# Substitutions in a minibinder against a Streptomyces class IV aminotransferase

The target was a class IV aminotransferase from Streptomyces.

Target sequence: MIELDGEPAGPEALASLALTNYGHFTTLLVENGRVRGLDLHLERLIRDCRTLFDAALDPGRVRKLARRAAPGHGRSTVRVTVFDPALNLGNIAAAARPGILPSARQGRWGEA

Starting binder sequence: NLEDVESEEPRLAYLIDESFQVLVETAGVKDEEEAFRLAERIAPKLLGMRFESPEEFARAVLKRYRQ

Modelled complex:
């Protein structure tokens, strides 16, 4: 189940992301809840959120929500997408309220 | 909460993740084990470089993938 800001993502929010394609993301390679270079990933998201949305992004919320999306153990790929579900191409200049949408899939990378 | 793995080379680790993303999403590498091994070979070659855009970074990764 995909969540936006910790709540089940509705079809309208997902359609908004698909149709506007205005947001940013990072891809995390997660192993047992841990990420190499996590601070650099978070700094990238904070910087991009300020640039695209003129908004603050709480790295603690990103860590918490991405952890919920990842499996309890093992390897996964988690994409953290940040976008505003209320924006569209007709109002792209409006004050943004971006949300955090982590999506995970089981990883087969770096098999030990 | 997600936890950071303390790495002696955190910038390299980040570049591996970014290169992996390009290989999977842009170059279309389906085998993630292969994409990860490629990212581990490519990312060190990018450590000293500066990129003005994500597109420039992606092109640098793809250039080395094709070699």
């Amino acid at each position: 189940m995909i969540e936006l800001d910790g709540e089940p993502a509705g079809p309208e929010a997902l359609a908004s992301l698909a149709l506007t394609n205005y947001g940013h993301f990072t891809t995390l390679l997660v192993e047992n809840g841990r990420v190499r270079g996590l601070d650099l990933h978070l700094e990238r998201l904070i910087r991009d959120c300020r640039t695209l949305f003129d908004a603050a992004l709480d790295p603690g919320r990103v860590r918490k929500l991405a952890r919920r999306a990842a499996p309890g153990h093992g390897r996964s790929t988690v994409r953290v997408t940040v976008f505003d579900p209320a924006l569209n191409l007709g109002n792209i200049a409006a004050a943004a309220r971006p949300g955090i949408l982590p999506s995970a899939r089981q990883g087969r990378w770096g098999e030990a | 909460n997600l936890e950071d793995v303390e790495s002696e080379e955190p910038r390299l680790a980040y570049l591996i993740d970014e290169s992996f993303q390009v290989l999977v999403e842009t170059a279309g590498v389906k085998d993630e084990e292969e994409a990860f091994r490629l990212a581990e070979r490519i990312a060190p070659k990018l450590l000293g470089m500066r990129f003005e855009s994500p597109e420039e970074f992606a092109r640098a990764v793809l250039k080395r993938y094709r070699q």

All structures here were modelled, and the effects on binding are computed estimates that no experiment has tested.

## The binder's periphery, N-terminal loop and first helix

The first candidate changed serine 7 to threonine, lysine 45 to glutamine and arginine 59 to glutamate. Set against the starting design, its predicted binding was judged far better. These binder positions lay in the N-terminal loop, second helix and third helix, respectively, and none held a steady target contact before or after. Binder Gln21 even lost a hydrogen bond to target Thr27, so the contacts did not explain the gain. All three substitutions were kept.

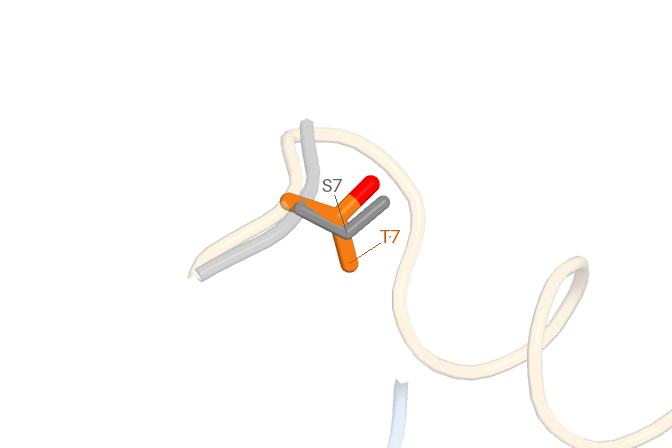
Serine 7 to threonine, with the old side chain gray and the new one orange; target residues, blue in other close-ups, are too distant to appear. Only one of the repeated predictions is pictured each time, with dashes for its possible hydrogen bonds; the discussion ignores those that don't recur across predictions.

Changing valine 5 to alanine and glutamine 21 to glutamate boosted predicted binding, and both were carried forward. In the loop, Ala5 preserved valine's packing against target Arg34, Val35 and Arg36 and its backbone hydrogen bond with Val35. On the first helix, Glu21 still rested against target Phe25 and Thr27, but added a hydrogen bond to Thr27 and a salt bridge with Arg79. A carboxylate plausibly suited this basic neighborhood, although neither substitution was tested alone.

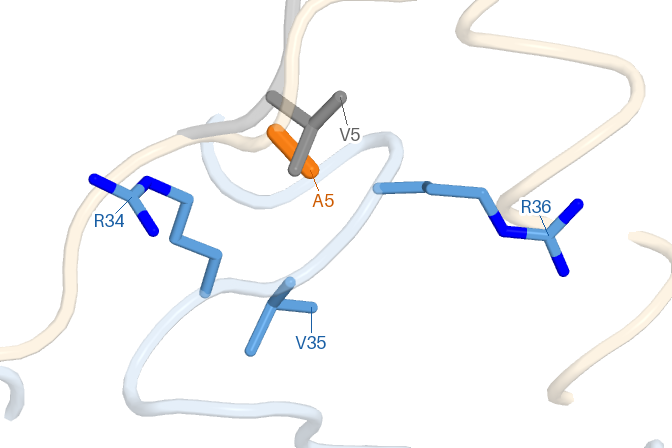
Valine 5 to alanine, beside target Arg34, Val35 and Arg36.

Together, leucine 2 to asparagine, glutamate 21 to proline and phenylalanine 36 to lysine were predicted to make the binder far less potent than the best design so far. No reliable bound arrangement emerged. Binder Leu2 had nestled among target Val30, Gly33, Arg63, Ala66 and Arg67, while Phe36, on the second helix, had covered target Leu29, Trp109 and Gly110. Polar replacements probably suited those surfaces poorly, and proline removed the Glu21 carboxylate and may have distorted its helix.

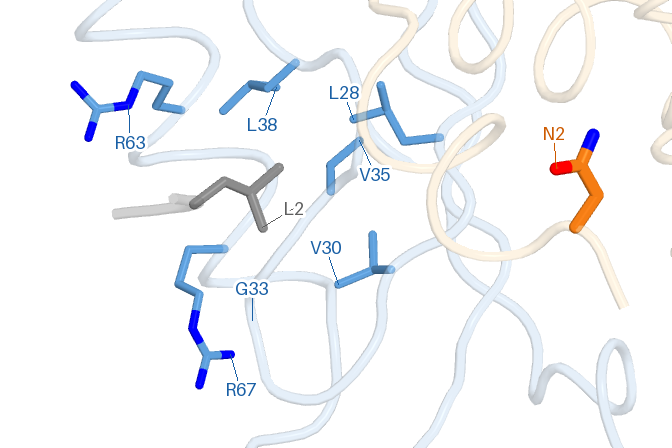
Leucine 2 to asparagine, overlaid on the earlier pose near target Val30, Val35, Leu38, Arg63 and Arg67.

In predicted binding, the candidate with aspartate 4 to leucine and arginine 11 to tyrosine was severely impaired. Binder Asp4 had hydrogen-bonded to the backbone of target Leu38. Leucine lay against target Gly37 and Leu38 and made a backbone hydrogen bond to Arg34, but its side chain could not replace the aspartate's bond. Position 11 only grazed target Leu40 with either residue, making the loop substitution the likelier cause.

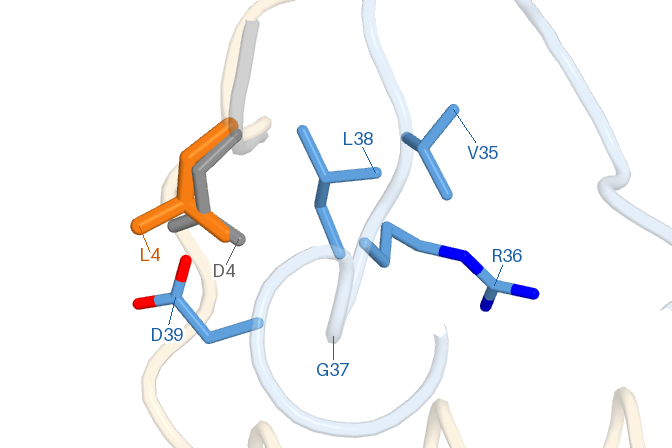
Aspartate 4 to leucine, beside target Gly37, Leu38 and Asp39.

With leucine 2 to tyrosine, alanine 5 to phenylalanine and glutamate 33 to proline, modelled binding got far worse, and the binder could not be placed with confidence. Aromatic rings may have been too bulky where Leu2 had met target Val30 and Ala66 and where Ala5 had paired with the backbone of target Val35. Removing binder Glu33 from beside target Glu111 should have eased repulsion, but proline could also have disturbed the second helix.

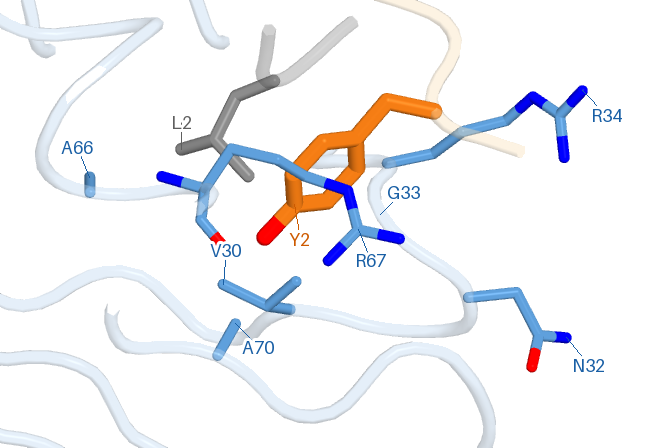
Leucine 2 to tyrosine, overlaid on the earlier pose near target Val30, Gly33, Ala66 and Arg67.

## The target surface around Leu29 and Trp109

A candidate carrying tyrosine 14 to alanine, glutamate 25 to proline and phenylalanine 36 to tyrosine was compared with the best design so far, and its computed binding was far worse. Binder Tyr14 had spanned target Leu40 and His41, whereas alanine reached only Leu40. Pro25 lost glutamate's faint contact with target Arg79 and Arg105 and may have strained the first helix. Tyr36 stayed against target Leu29 and Trp109 and added a hydrogen bond to Arg36, which did not rescue the combination.

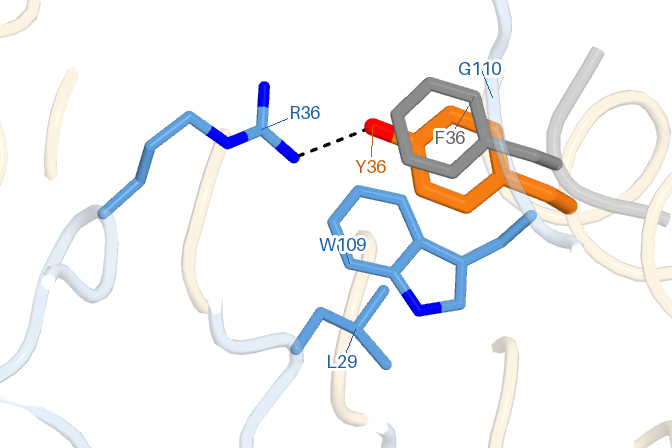
Phenylalanine 36 to tyrosine, with target Leu29, Arg36, Trp109 and Gly110.

In this binder, alanine 13 to leucine, valine 24 to tyrosine and phenylalanine 36 to valine sharply reduced predicted binding. Leu13 leaned on target Arg36 as alanine had, and Tyr24 found no steady partner where valine had brushed target Arg105. Val36 touched only target Trp109, while binder Asp17 lost its contact with target Leu29 and its hydrogen bond to His41. Uncovering Leu29 may have outweighed the contacts gained elsewhere.

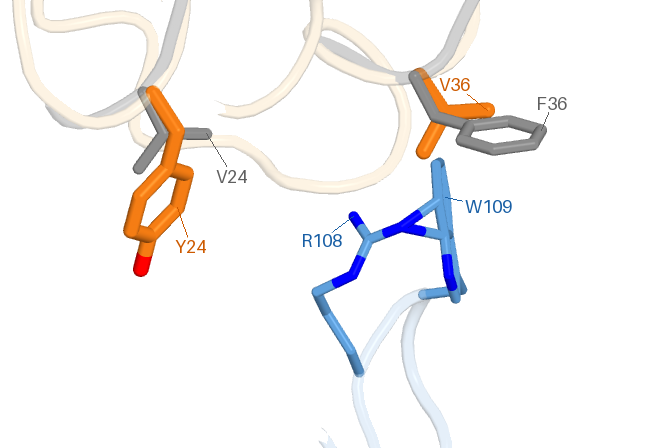
Phenylalanine 36 to valine and valine 24 to tyrosine, with target Arg108 and Trp109 and the old binder overlaid on the new pose.

Glutamate 3 to aspartate, glutamate 21 to aspartate and phenylalanine 36 to methionine were predicted to leave the binder much less potent. Asp3 retained the backbone hydrogen bonds with target Gly33 and Val35. The shorter Asp21 still bonded to target Thr27 but no longer reached Phe25 or Arg79, and Met36 contacted target Trp109 without Leu29. Both the length of glutamate and the broad ring of phenylalanine may therefore have mattered.

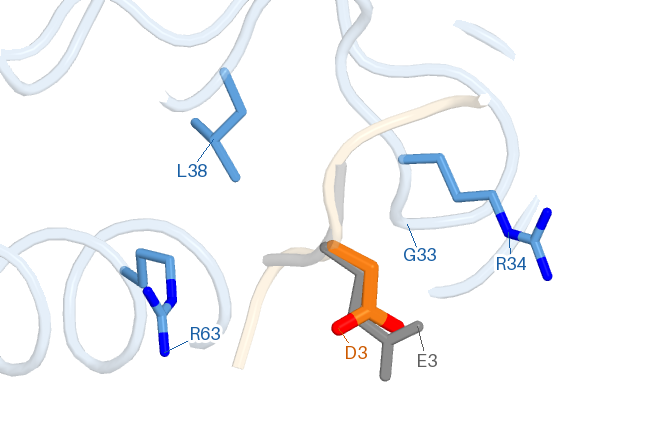
Glutamate 3 to aspartate, near target Gly33, Arg34, Leu38 and Arg63.

## The target stretch from Gly33 to Arg44

The candidate with glutamate 3 to glycine, alanine 5 to serine and tyrosine 14 to methionine was greatly impaired in modelled binding and gave no trustworthy complex. Binder Glu3 and Ala5 had both paired with the target backbone at Val35. Glycine and serine can make such bonds too, but might have loosened the loop, while methionine removed the ring that had rested on target Leu40 and His41.

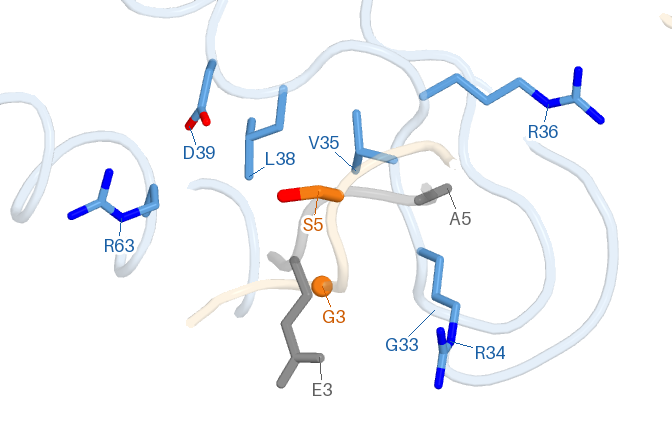
Alanine 5 to serine and glutamate 3 to glycine, along target Gly33, Arg34, Val35 and Arg36.

When it came to glutamate 18 to leucine and methionine 49 to arginine, predicted binding got better, and this candidate became the best design so far. On the first helix, position 18 traded a salt bridge with target Arg44 for packing against the same residue. Binder Glu21 took over the pairing with Arg44 and gained a hydrogen bond to the backbone of target Thr27, while binder Glu25 paired with target Arg79. Removing one acid may have let its neighbors find better partners. Position 49, in a loop, had no steady target contact either way, though an indirect contribution remained possible.

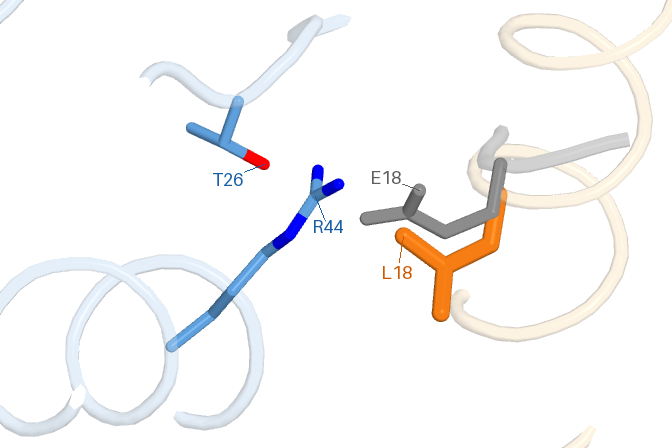
Glutamate 18 to leucine, beside target Thr26 and Arg44.

Alanine 5 to serine and tyrosine 14 to methionine were then assessed on this updated design. Predicted binding was judged far worse, again without a dependable placement. Binder Glu3 was intact this time, so the glycine was not needed for such a loss. The cause could have been a polar serine against target Arg34, Val35 and Arg36, the missing ring over target Leu40 and His41, or both.

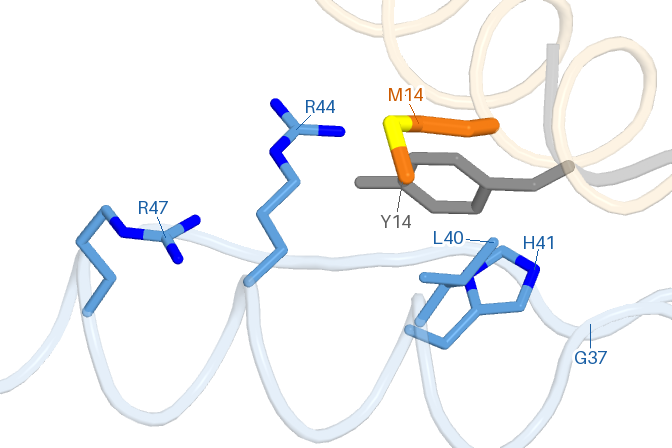
Tyrosine 14 to methionine, near target Leu40, His41 and Arg44.

Changing aspartate 4 to serine and alanine 13 to glutamate greatly reduced expected binding and left the bound position uncertain. Serine may have been a poor stand-in for the carboxylate that had bonded to the backbone of target Leu38. Binder Ala13 had sat against target Arg36, where glutamate might look attractive, but binder Asp17 already paired with that arginine, and another acid one helical turn away could have interfered.

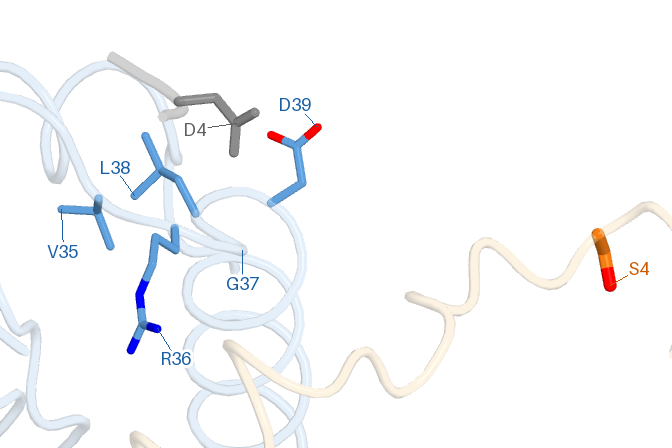
Aspartate 4 to serine, overlaid on the earlier pose beside target Gly37, Leu38 and Asp39.

## The ends of the interface and the binder's glutamates

Leucine 2 to lysine, glutamate 33 to lysine and phenylalanine 36 to valine rendered the binder far less potent in the predictions, with no convincing docked structure. Lys33 could in principle have complemented target Glu111. However, Lys2 brought a positive charge to a position that had been tucked beside target Val35, Leu38, Arg63 and Arg67, and Val36 removed the ring spanning target Leu29 and Trp109. Both ends of the interface probably lost nonpolar packing.

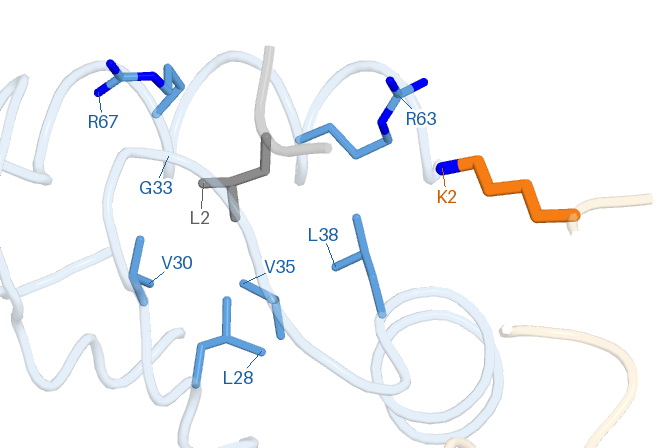
Leucine 2 to lysine, overlaid on the earlier pose among target Val30, Val35, Leu38, Arg63 and Arg67.

Computed binding was heavily impaired for glutamate 21 to lysine with glutamate 32 to histidine. Lys21 still lay against target Phe25 and Thr27, but lost the hydrogen bonds and put a like charge beside target Arg44. On the second helix, Glu32 had made a salt bridge with target Arg105 and hydrogen bonds to Thr77 and the Arg108 backbone; histidine merely rested on Arg105. Losing complementary charge on this basic surface was a reasonable explanation.

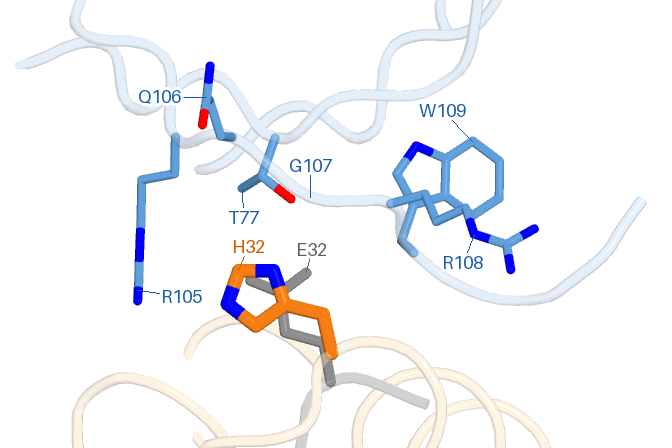
Glutamate 32 to histidine, with target Thr77, Arg105 and Arg108.

For glutamate 3 to leucine combined with glutamate 21 to lysine, predicted binding also got far worse. The complex was too uncertain to read new contacts from. In the best design so far, binder Glu3 had formed a salt bridge with target Arg34 alongside its backbone bonds, and binder Glu21 had paired with target Arg44. Neither replacement could supply those bridges, which likely contributed.

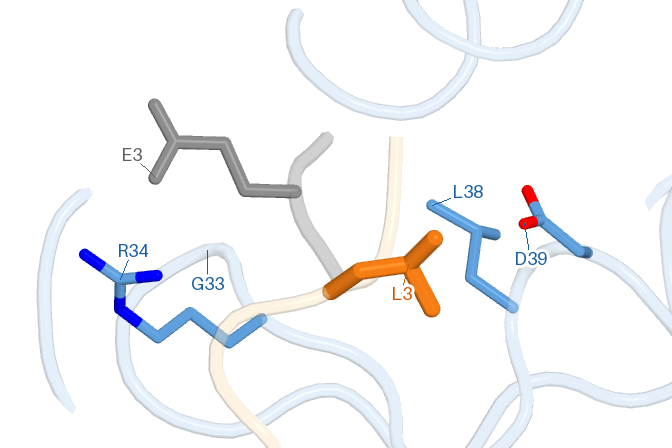
Glutamate 3 to leucine, overlaid on the earlier pose near target Gly33, Arg34, Leu38 and Asp39.

The next candidate restored three starting residues through alanine 5 to valine, glutamate 21 to glutamine and arginine 49 to methionine. Against the best design so far, its modelled binding was far worse. Val5 made the same contacts as alanine, and position 49 still had no steady partner. Gln21 remained against target Phe25 and Thr27 but lost the Thr27 hydrogen bonds and the Arg44 salt bridge. Since glutamine is about the size of glutamate, this pointed toward the charge, without isolating it.

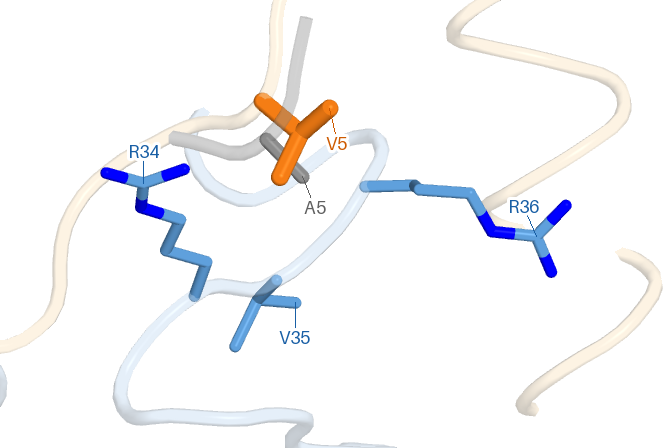
Alanine 5 to valine, against target Arg34, Val35 and Arg36.

Asparagine 1 to aspartate and glutamate 32 to tyrosine did not appreciably alter predicted binding, and they were not carried forward. Asp1 touched target Arg63 and Lys64 just as asparagine had. Tyr32 gave up glutamate's polar bonds but spread across target Thr77, Arg105, Gly107 and Arg108, while binder Glu25 picked up a salt bridge with Arg105. These gains may have offset the losses, suggesting that position 32 did not strictly need a charge.

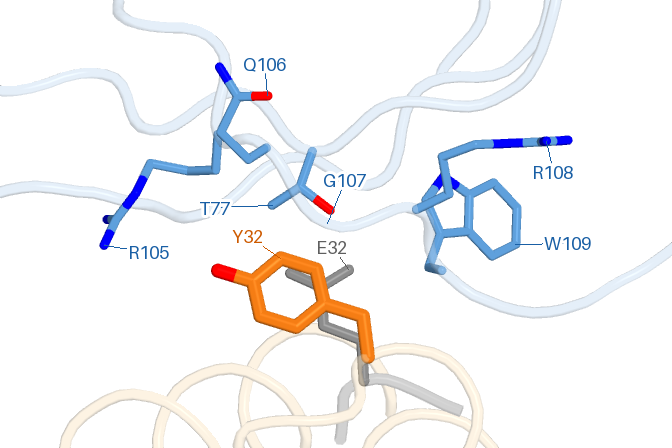
Glutamate 32 to tyrosine, with target Thr77, Arg105, Gly107 and Arg108.

## The target helix from Leu38 to Arg44

Tyrosine 14 to methionine and leucine 18 to phenylalanine were predicted to make the binder much less potent than the best design so far. Both residues actually touched more of the target: Met14 added Arg44 to Leu40 and His41, and Phe18 added Thr26 and His41 to Arg44. Binder Glu21, however, lost its contact with target Phe25, its bond to the Thr27 backbone and its salt bridge with Arg44. Crowding around that arginine may have displaced more valuable interactions.

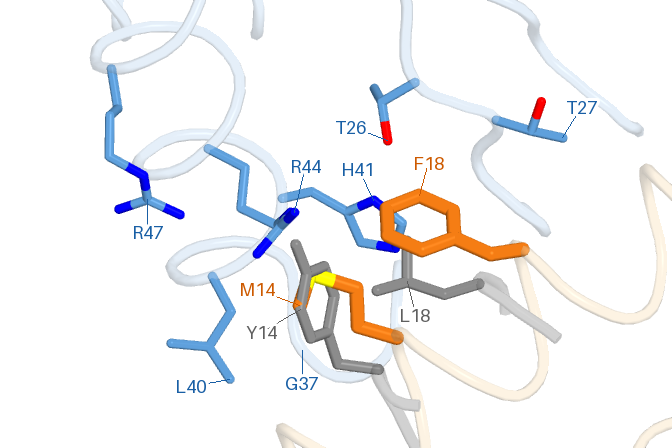
Tyrosine 14 to methionine and leucine 18 to phenylalanine, with target Thr26, Leu40, His41 and Arg44.

In expected binding, the candidate with aspartate 4 to tyrosine and alanine 5 to methionine was severely impaired, and its position on the target was unresolved. Tyrosine removed the carboxylate that had bonded to the backbone of target Leu38, and methionine added bulk where the loop had run along target Arg34, Val35 and Arg36. The larger side chains may have prevented that close approach.

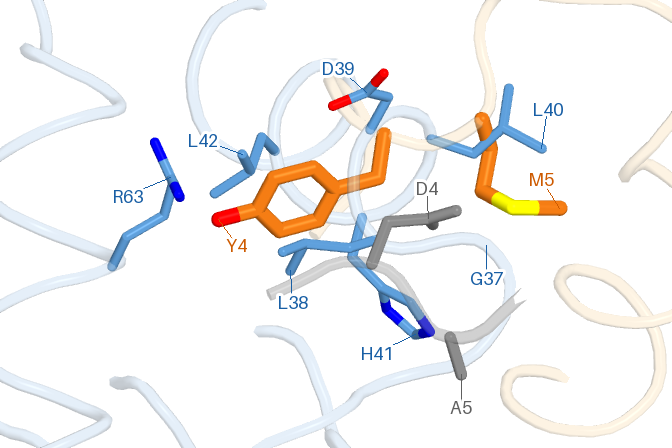
Aspartate 4 to tyrosine and alanine 5 to methionine, overlaid on the earlier pose near target Gly37, Leu38, Asp39 and His41.

## The interface as a whole

The best design overall was the candidate that introduced glutamate 18 to leucine and methionine 49 to arginine. It also carried valine 5 to alanine, serine 7 to threonine, glutamine 21 to glutamate, lysine 45 to glutamine and arginine 59 to glutamate, and it was predicted to bind far better than the starting design.

Final binder sequence: NLEDAETEEPRLAYLIDLSFEVLVETAGVKDEEEAFRLAERIAPQLLGRRFESPEEFAEAVLKRYRQ

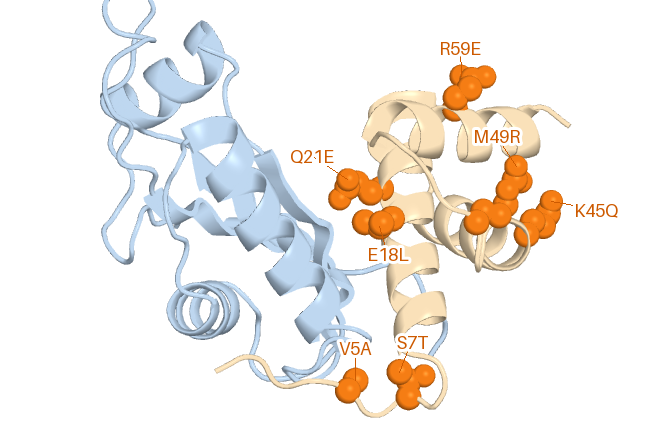
The whole final complex, with the target pale blue, the binder pale orange and side chains that differ from the start as orange spheres.

In the binder's N-terminal loop, the predictions favored leucine at position 2 beside target Val30 and Ala66, backbone pairing from Glu3 and a small Ala5 to target Val35, and aspartate at position 4 against the backbone of target Leu38. On the helices, they favored aromatic Tyr14 over target Leu40 and His41, aliphatic Leu18 against target Arg44, and Phe36 across target Leu29 and Trp109. Acids complemented the target's arginines: binder Asp17 met Arg36, Glu25 met Arg79, and Glu21 linked Arg44 with target Thr27. Binder position 32 appeared to accept either glutamate or tyrosine near target Arg105.

The predictions disfavored combinations with polar or aromatic residues at position 2, bulk at 4 or 5, prolines in the helices, loss of the rings at 14 or 36, or a shorter, neutral or positive residue at 21. Because substitutions always came in groups, each of these single-position preferences remained an inference.